Biochemist: A phenylalanine on one strand of the target, a YbjN domain-containing protein, offers a greasy patch among charged neighbors, and a 79-residue minibinder covers it.

The target sequence is: MGFFTKPDAAPTSQNAPLTRERVEAFLKSRDWKYFVDSDGDLGGNWDGKVFFFFLMGEKQEILQVRGRWNRTLPAAAEAQVVLVANEFNRDKIWPKVYTRVEDDQVAVYTEVATDLEFGAADDQLGQLVECGLFTGLQFFDALDERFPDTAAQGVVPDGTADVDAR

The starting binder is: MVYLSKENPGYMPAIVRVENEDGEYEFWYVEGTFYTNDDGELVVEAKKAKKIKFVNDDDDDDIFKYYFGAIITFKLKFK

Predicted complex (target, then binder):
Amino acid sequence: MGFFTKPDAAPTSQNAPLTRERVEAFLKSRDWKYFVDSDGDLGGNWDGKVFFFFLMGEKQEILQVRGRWNRTLPAAAEAQVVLVANEFNRDKIWPKVYTRVEDDQVAVYTEVATDLEFGAADDQLGQLVECGLFTGLQFFDALDERFPDTAAQGVVPDGTADVDAR
Amino acid sequence: MVYLSKENPGYMPAIVRVENEDGEYEFWYVEGTFYTNDDGELVVEAKKAKKIKFVNDDDDDDIFKYYFGAIITFKLKFK
């Protein structure tokens, strides 16, 4: 049971289904570097943080933009991270923020998920992708400011310590 | 900045460049432990690893430098 066109008009305001190809086309339209992983999922790296653009749901109708902070903290710091997330959540509509503790380390994720069962126009789709990306980056900037000493947890070449540059 | 060793490794998700057996570069999304081994090589022992392919017309060297700011190659081990 489906129609692809409205009976009265060209689809100038017509929403189109969410597809991976449309998300990829948007990424290309911004001239952003991106990758495809071995499962066929789209992703990229912004400011050192990896974001994925998942299509979820039984009909792949849900666009989930998920970011992961490029640092971890000891598990004992989880409560502090949760407090930062709550401070952020009081003032912001997006993103969803959560922690996971694995191997005594706290990982931090951001997510913006949108149900597109009835489709989206191209401009709307691009706006949703950017919302998930940029609101996630904004939260990670807040984490970087709150936990500036976490750089010791990664392997960082001495020549890339641009944090001393202004 | 603290140098990481096998006894005191780092933990982070990252995109890493790996040189394969043919001398070609591959890129992987990894979650794992990072350290420098006794031979001075950078190692990641991945608990989760997914090979990735960049999808752009640009030269891989340009993507690599632009995306990561520096050229760093790791020895990838699976855990």

Structural biologist: That is target F35, contacted by binder I15, I52 and F54. The binder's third strand pairs with the target backbone at Y34, V36 and S38, while binder E31 forms a salt bridge with target R68. Every structure and outcome here is a prediction, and none is measured.

Biochemist: Each round starts from the best design so far, the parent sequence. What does M1V do, where the binder's terminal methionine grazes target V156?

Structural biologist: Computed binding is about level, so the parent stays. The valine settles against V156, but a contact at the chain's tip apparently adds little.

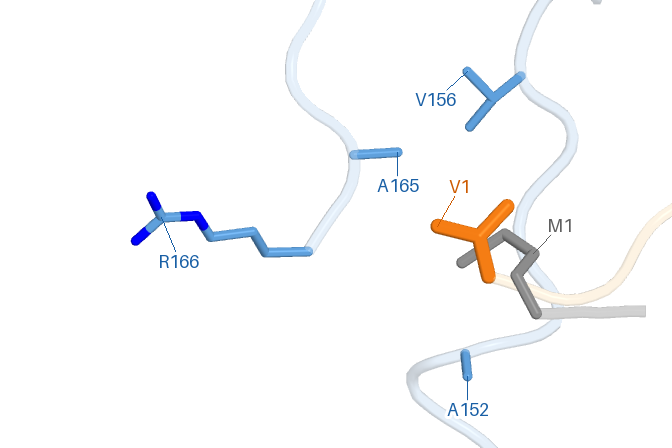
M1V near target A152, V156, A165 and R166, with the old side chain gray, the new one orange and target residues blue. Dashes in these pictures mark polar contacts in a single prediction; the text goes by what most predictions agree on, which may be fewer bonds.

Biochemist: Binder Y67, in the helix, lies against target G44 and N45 and hydrogen-bonds to the N45 backbone. What about Y67L?

Structural biologist: It is predicted to be harmless, but is not kept. Leucine only brushes N45, suggesting that the tyrosine's contacts are dispensable.

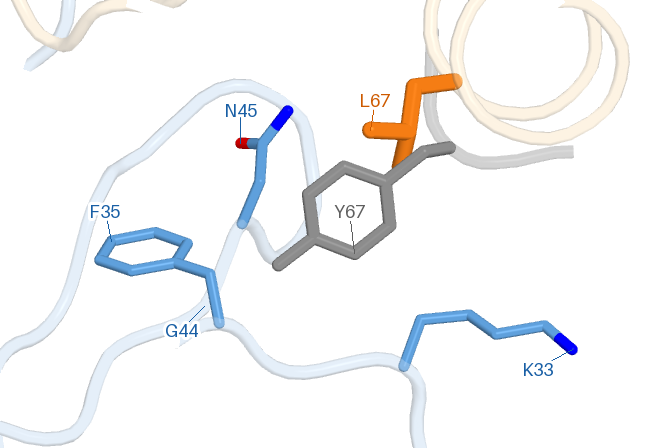
Y67L with target K33, F35, G44 and N45.

Biochemist: Its helix neighbor F68 just reaches target N45. And F68V?

Structural biologist: Predicted affinity hardly moves, and the parent stands. The binder shifts and valine makes no lasting contact, so the ring probably contributes little.

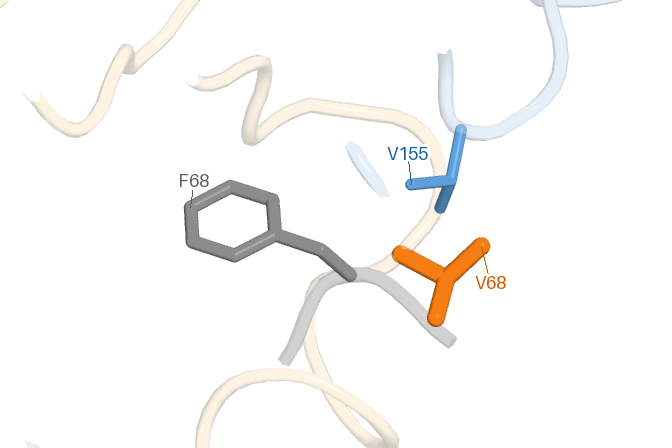
F68V near target V155, with the old binder laid onto the new pose.

Biochemist: P13A replaces a proline in the binder's first strand that rests on target R68 and N70.

Structural biologist: That is computed to be favorable and joins the parent sequence. Alanine keeps the R68 contact and makes a backbone hydrogen bond with N70. The binder repositions, and its Y11 pairs with the backbone of target T72. Proline has no amide hydrogen to donate, so removing it probably frees this strand to pair.

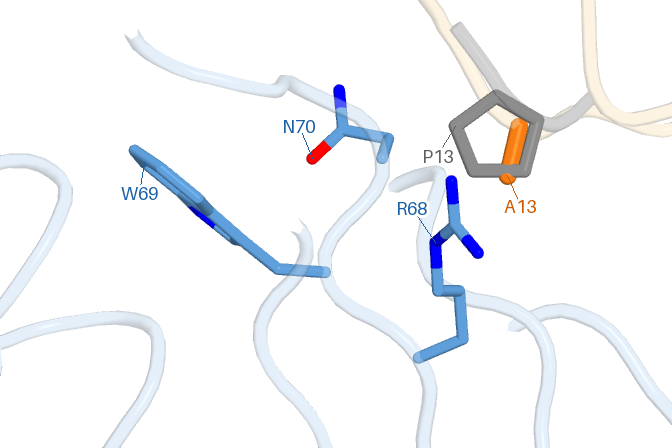
P13A with target R68, W69 and N70.

Biochemist: Binder F68 now skims target D158. How does F68N fare?

Structural biologist: The design is about as likely to bind, by the model, and is set aside. Asparagine finds no stable partner. In a shifted pose, binder M12 trades target V155 for R71. Again, the ring seems unnecessary.

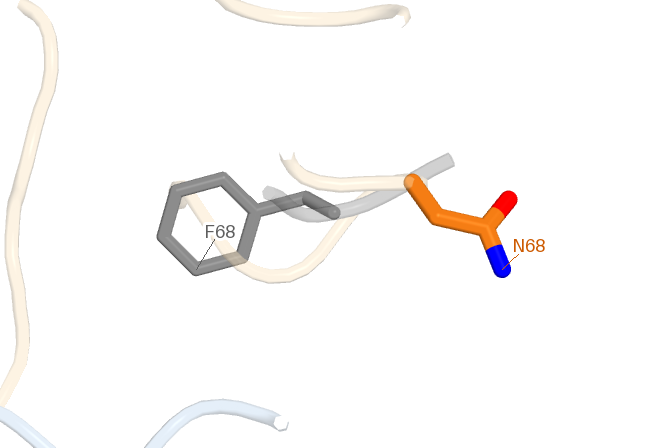
F68N, with the old binder laid onto the new pose and no target residue close enough to draw.

Biochemist: Now V2A with F54T. Binder V2 grazes target A152, and F54, in the third strand, sits against target F35.

Structural biologist: Computed binding goes down, so both are dropped. A2 makes no lasting contact, T54 only brushes target Y34 and F35, and binder Y67 loses its hydrogen bond as the pose moves. Losing the ring beside F35 is the likelier cause, though neither substitution is tested alone.

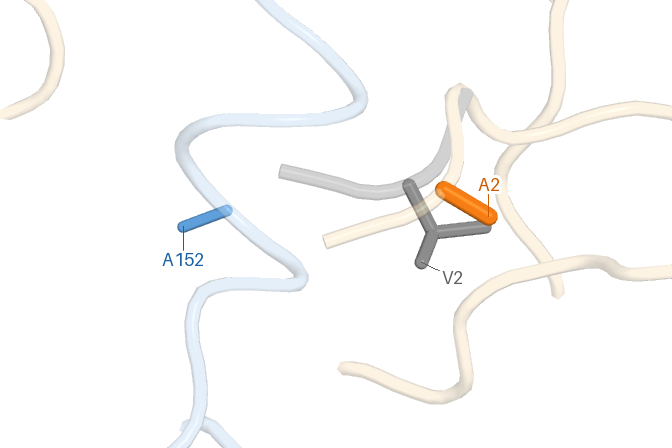
V2A near target A152.

Biochemist: What about G10L with K47R? Binder G10, in the first strand, has no regular partner, and K47, in the third, forms a salt bridge with target D103.

Structural biologist: Predicted affinity is higher, and both are carried forward. L10 lies against target Q153 and G154. R47 bridges to target E102, despite the like charge of R68 nearby, and binder K79 takes over D103. The pose shifts, and binder Y11 loses its bonds to T72. The added nonpolar surface and the new charge pairing could each explain the gain.

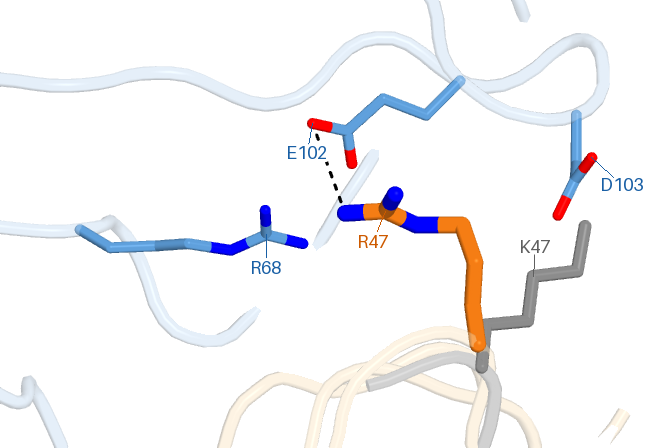
K47R with target R68, E102 and D103.

Biochemist: Next come V2K, M12A and Y67Q. Binder V2 skims target G154, M12 rests on R71, and Y67 by now has no consistent contact.

Structural biologist: Together they are predicted to be helpful and enter the parent. Q67 hydrogen-bonds to target N45, an amide suiting an amide. A12 still meets R71, and K2 just reaches D162. The binder resettles, bringing its L42 onto target A165 and its F68 backbone to V156. No single substitution can take the credit.

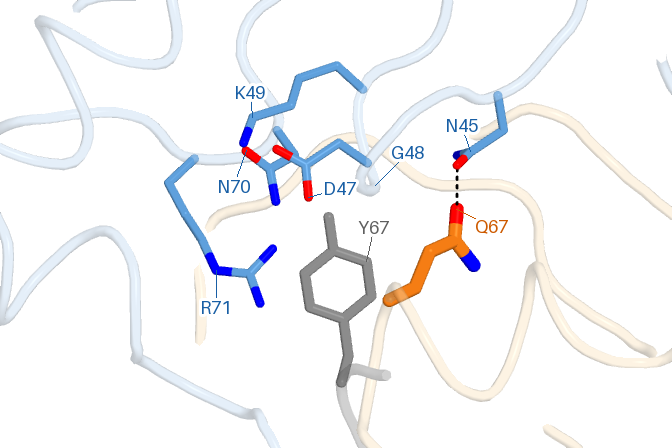
Y67Q with target N45, D47, G48, K49, N70 and R71.

Biochemist: Binder Y11 leans on target Q105, and D60, in a loop, on K33. What do Y11K and D60G do?

Structural biologist: Computed binding holds steady, and so does the parent. K11 pairs with the T72 backbone. G60 leaves K33, but binder D62 forms a salt bridge there, perhaps compensating.

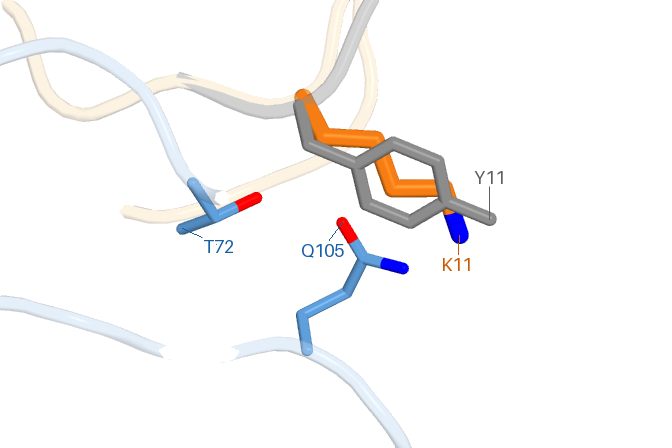
Y11K with target T72 and Q105.

Biochemist: Then I15K, D60A and G69N. Binder I15, in the first strand, contacts target F35 and V50. D60 touches K33, and loop residue G69 skims V155, V156 and G159.

Structural biologist: Predicted affinity is far lower, and the set is discarded. The pose moves, K15 lies against F35 and N45 instead of V50, and A60 and N69 have no stable partners. I suspect the charge placed on a hydrophobic patch, since losing D60 is tolerated in the previous round. G69N could also contribute.

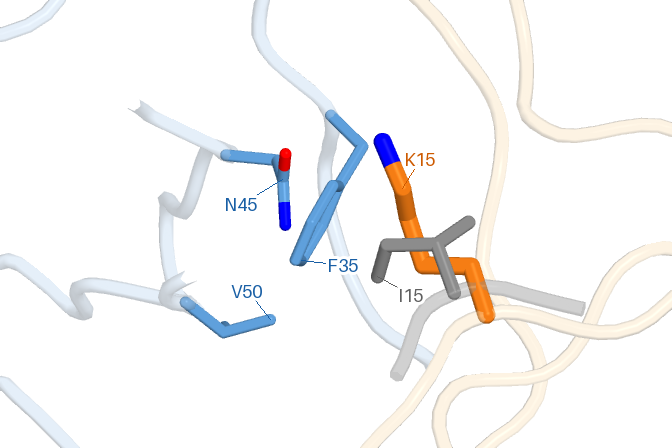
I15K with target F35, N45 and V50.

Biochemist: How about R47K, F54Y and V55Y? Binder R47 bridges to target E102, F54 contacts K33 and F35, and V55, just past the third strand, lies on Y34 and pairs with its backbone.

Structural biologist: The combination is computed to be unfavorable and is not kept. K47 returns to D103. The tyrosines retain the old contacts, with Y54 adding Y34 and Y55 adding V36, though binder I63 loses K33. Giving up E102 may outweigh the extra packing, but the cause is not isolated.

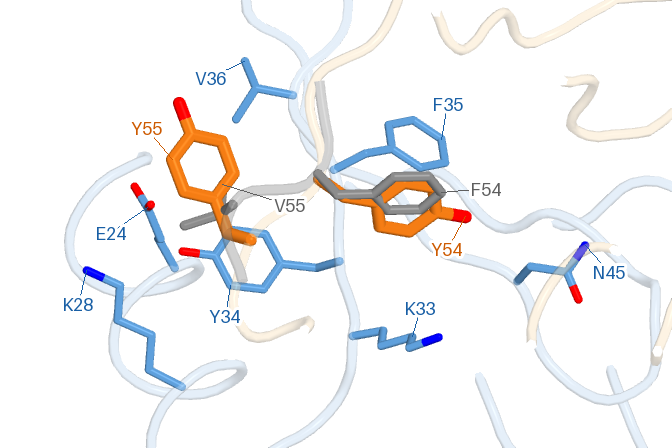
V55Y and F54Y with target E24, K28, K33, Y34, F35, V36 and N45.

Biochemist: Binder L10 now touches target R71 and Q153, while loop residue I72 has no regular partner. What of L10F with I72L?

Structural biologist: The pair is predicted to be neutral, leaving the parent in place. F10 adds target G154, and L72 reaches V156 and V163. Binder M1 and I63 lose contacts, so the gains may simply be offset.

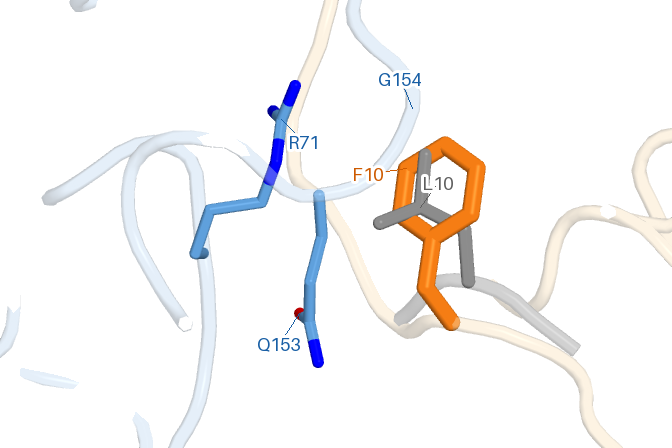
L10F with target R71, Q153 and G154.

Biochemist: Consider A13G, L42V and R47H. Binder A13 meets target R68 and the N70 backbone, L42 in the third strand touches A165, and R47 pairs with E102.

Structural biologist: This design is much less likely to bind, by the model, and is dropped. No reliable placement emerges, so its contacts cannot be read. Glycine might loosen the strand, and mostly neutral histidine would replace arginine's charge poorly, but these are guesses.

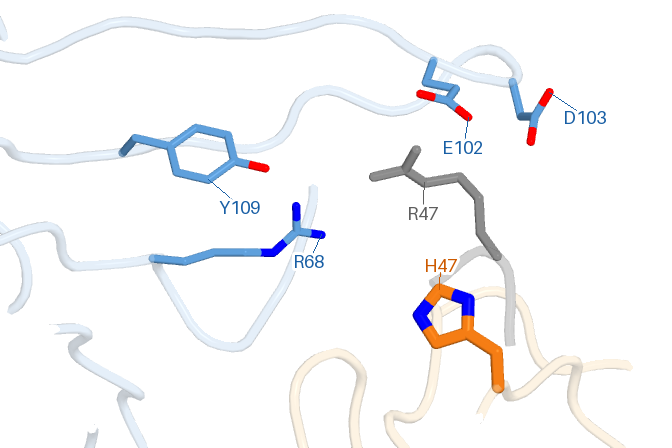
R47H with target R68, E102, D103 and Y109, the variant laid onto the earlier design's pose.

Biochemist: And V55A, Q67S and I71Q? Binder V55 lies on target Y34, Q67 hydrogen-bonds to N45, and loop residue I71 grazes V163.

Structural biologist: Predicted affinity is essentially unchanged, and the parent remains. A55 keeps both the Y34 contact and the backbone bond, so a small side chain seems sufficient. S67 only brushes N45 and V163, and Q71 has no lasting contact. The Q67 hydrogen bond therefore looks optional.

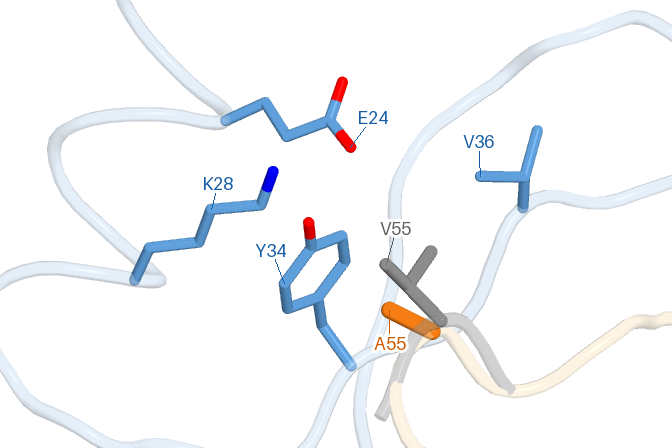
V55A with target E24, K28, Y34 and V36.

Biochemist: G40Q, R47Y and K53G all fall in the binder's third strand. G40 skims target A165 and R166, R47 bridges to E102, and K53 pairs with the V36 backbone.

Structural biologist: Computed binding goes down sharply, and none is kept. In a shifted pose, Y47 rests on D103 with no salt bridge, and Q40 finds no partner. G53 keeps its backbone bond. The lost charge may matter, as may swapping glycines into and out of a strand.

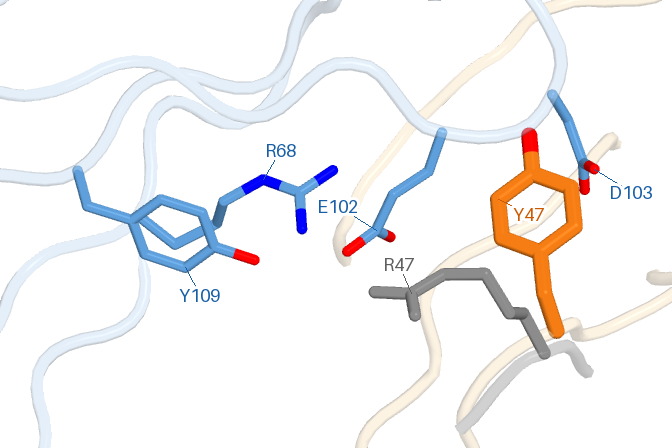
R47Y with target R68, E102, D103 and Y109.

Biochemist: What about R47I, G69W and T73Y? Besides binder R47 on target E102, loop residue G69 skims V155, V156 and G159, and T73 grazes A165.

Structural biologist: They are predicted to be harmful, so the parent stands. I47 only brushes D103, W69 scarcely reaches R71 and V155, and Y73 has no stable contact. The binder moves, and its K79 loses D103. Both salt bridges to this acidic pair are gone, plausibly with too little gained from the rings.

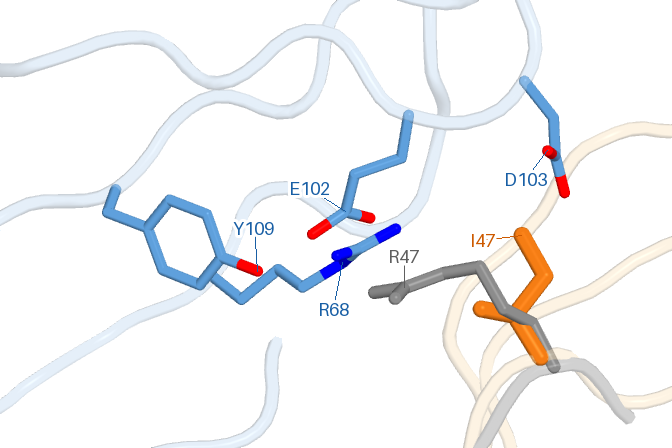
R47I with target R68, E102, D103 and Y109.

Biochemist: Y11N alone replaces the binder tyrosine that leans on target Q105.

Structural biologist: Computed binding barely changes, and it is not adopted. Asparagine keeps Q105 and pairs with the T72 backbone. As with lysine here, the ring appears dispensable.

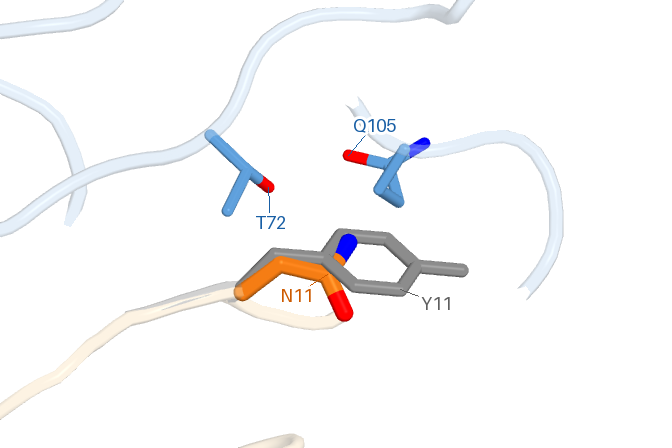
Y11N with target T72 and Q105.

Biochemist: And K50R, N56Y and I63N? Binder K50, in the third strand, bridges to target D39. Loop residue N56 grazes K33 and Y34, and helix residue I63 lies against K33 and N45.

Structural biologist: Predicted affinity is lower, so they are dropped. R50 bridges to D37 and D41 instead, while Y56 and N63 make no lasting contact and the pose shifts. Losing the isoleucine's packing is a plausible cause, though the others may share it.

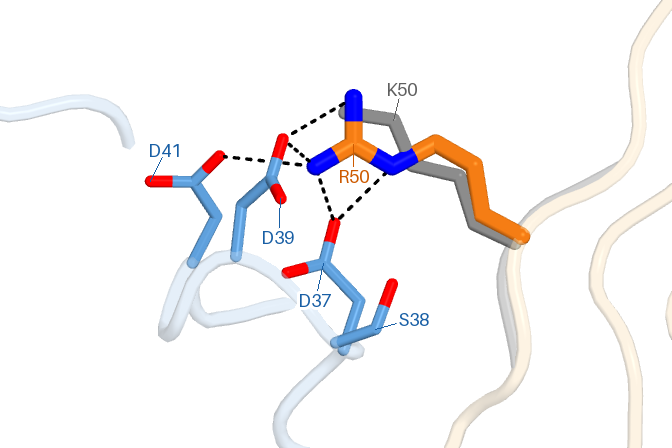
K50R with target D37, S38, D39 and D41.

Biochemist: Which design is best overall?

Structural biologist: The parent from round eight, carrying V2K, G10L, M12A, P13A, K47R and Y67Q. Its predicted binding is far better than the starting design's, and its interface is modelled with confidence.

Its sequence is: MKYLSKENPLYAAAIVRVENEDGEYEFWYVEGTFYTNDDGELVVEARKAKKIKFVNDDDDDDIFKYQFGAIITFKLKFK

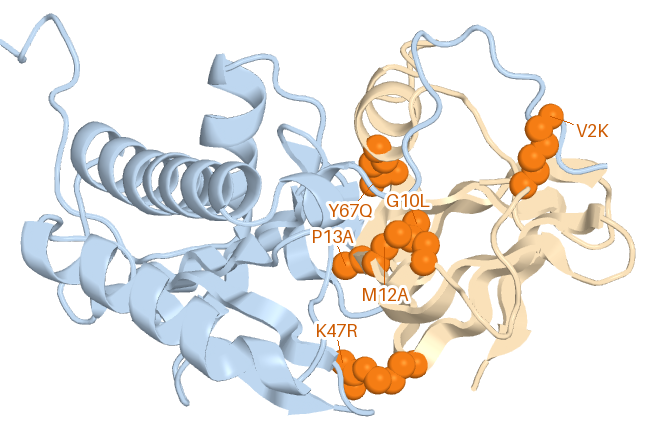
The final complex, with the target pale blue, the binder pale orange and side chains that differ from the start as orange spheres.

Biochemist: So what does this target want from a binder?

Structural biologist: The predictions favor backbone pairing in two places: binder K51, K53 and V55 with target S38, V36 and Y34, and binder position 13 with target N70. Alanine in place of proline at 13 is the only gain traced to a single substitution.

They also favor nonpolar cover for target F35, V50 and F52, supplied by binder I15, Y29, I52 and F54, with I63 alongside. Around that patch, binder E31 pairs with target R68, K50 with D39, K79 with D103, and R47 with E102. Arginine looks best at 47, since every design replacing it fares worse, though always with other substitutions present. Position 10 accepts leucine or phenylalanine, and positions 1, 11, 67 and 68 appear tolerant.

With the same caution about combined substitutions, the predictions argue against a charge at 15, small polar residues at 54 or 63, and new glycines in the pairing strands. Extra contacts at the rim do not by themselves raise predicted affinity.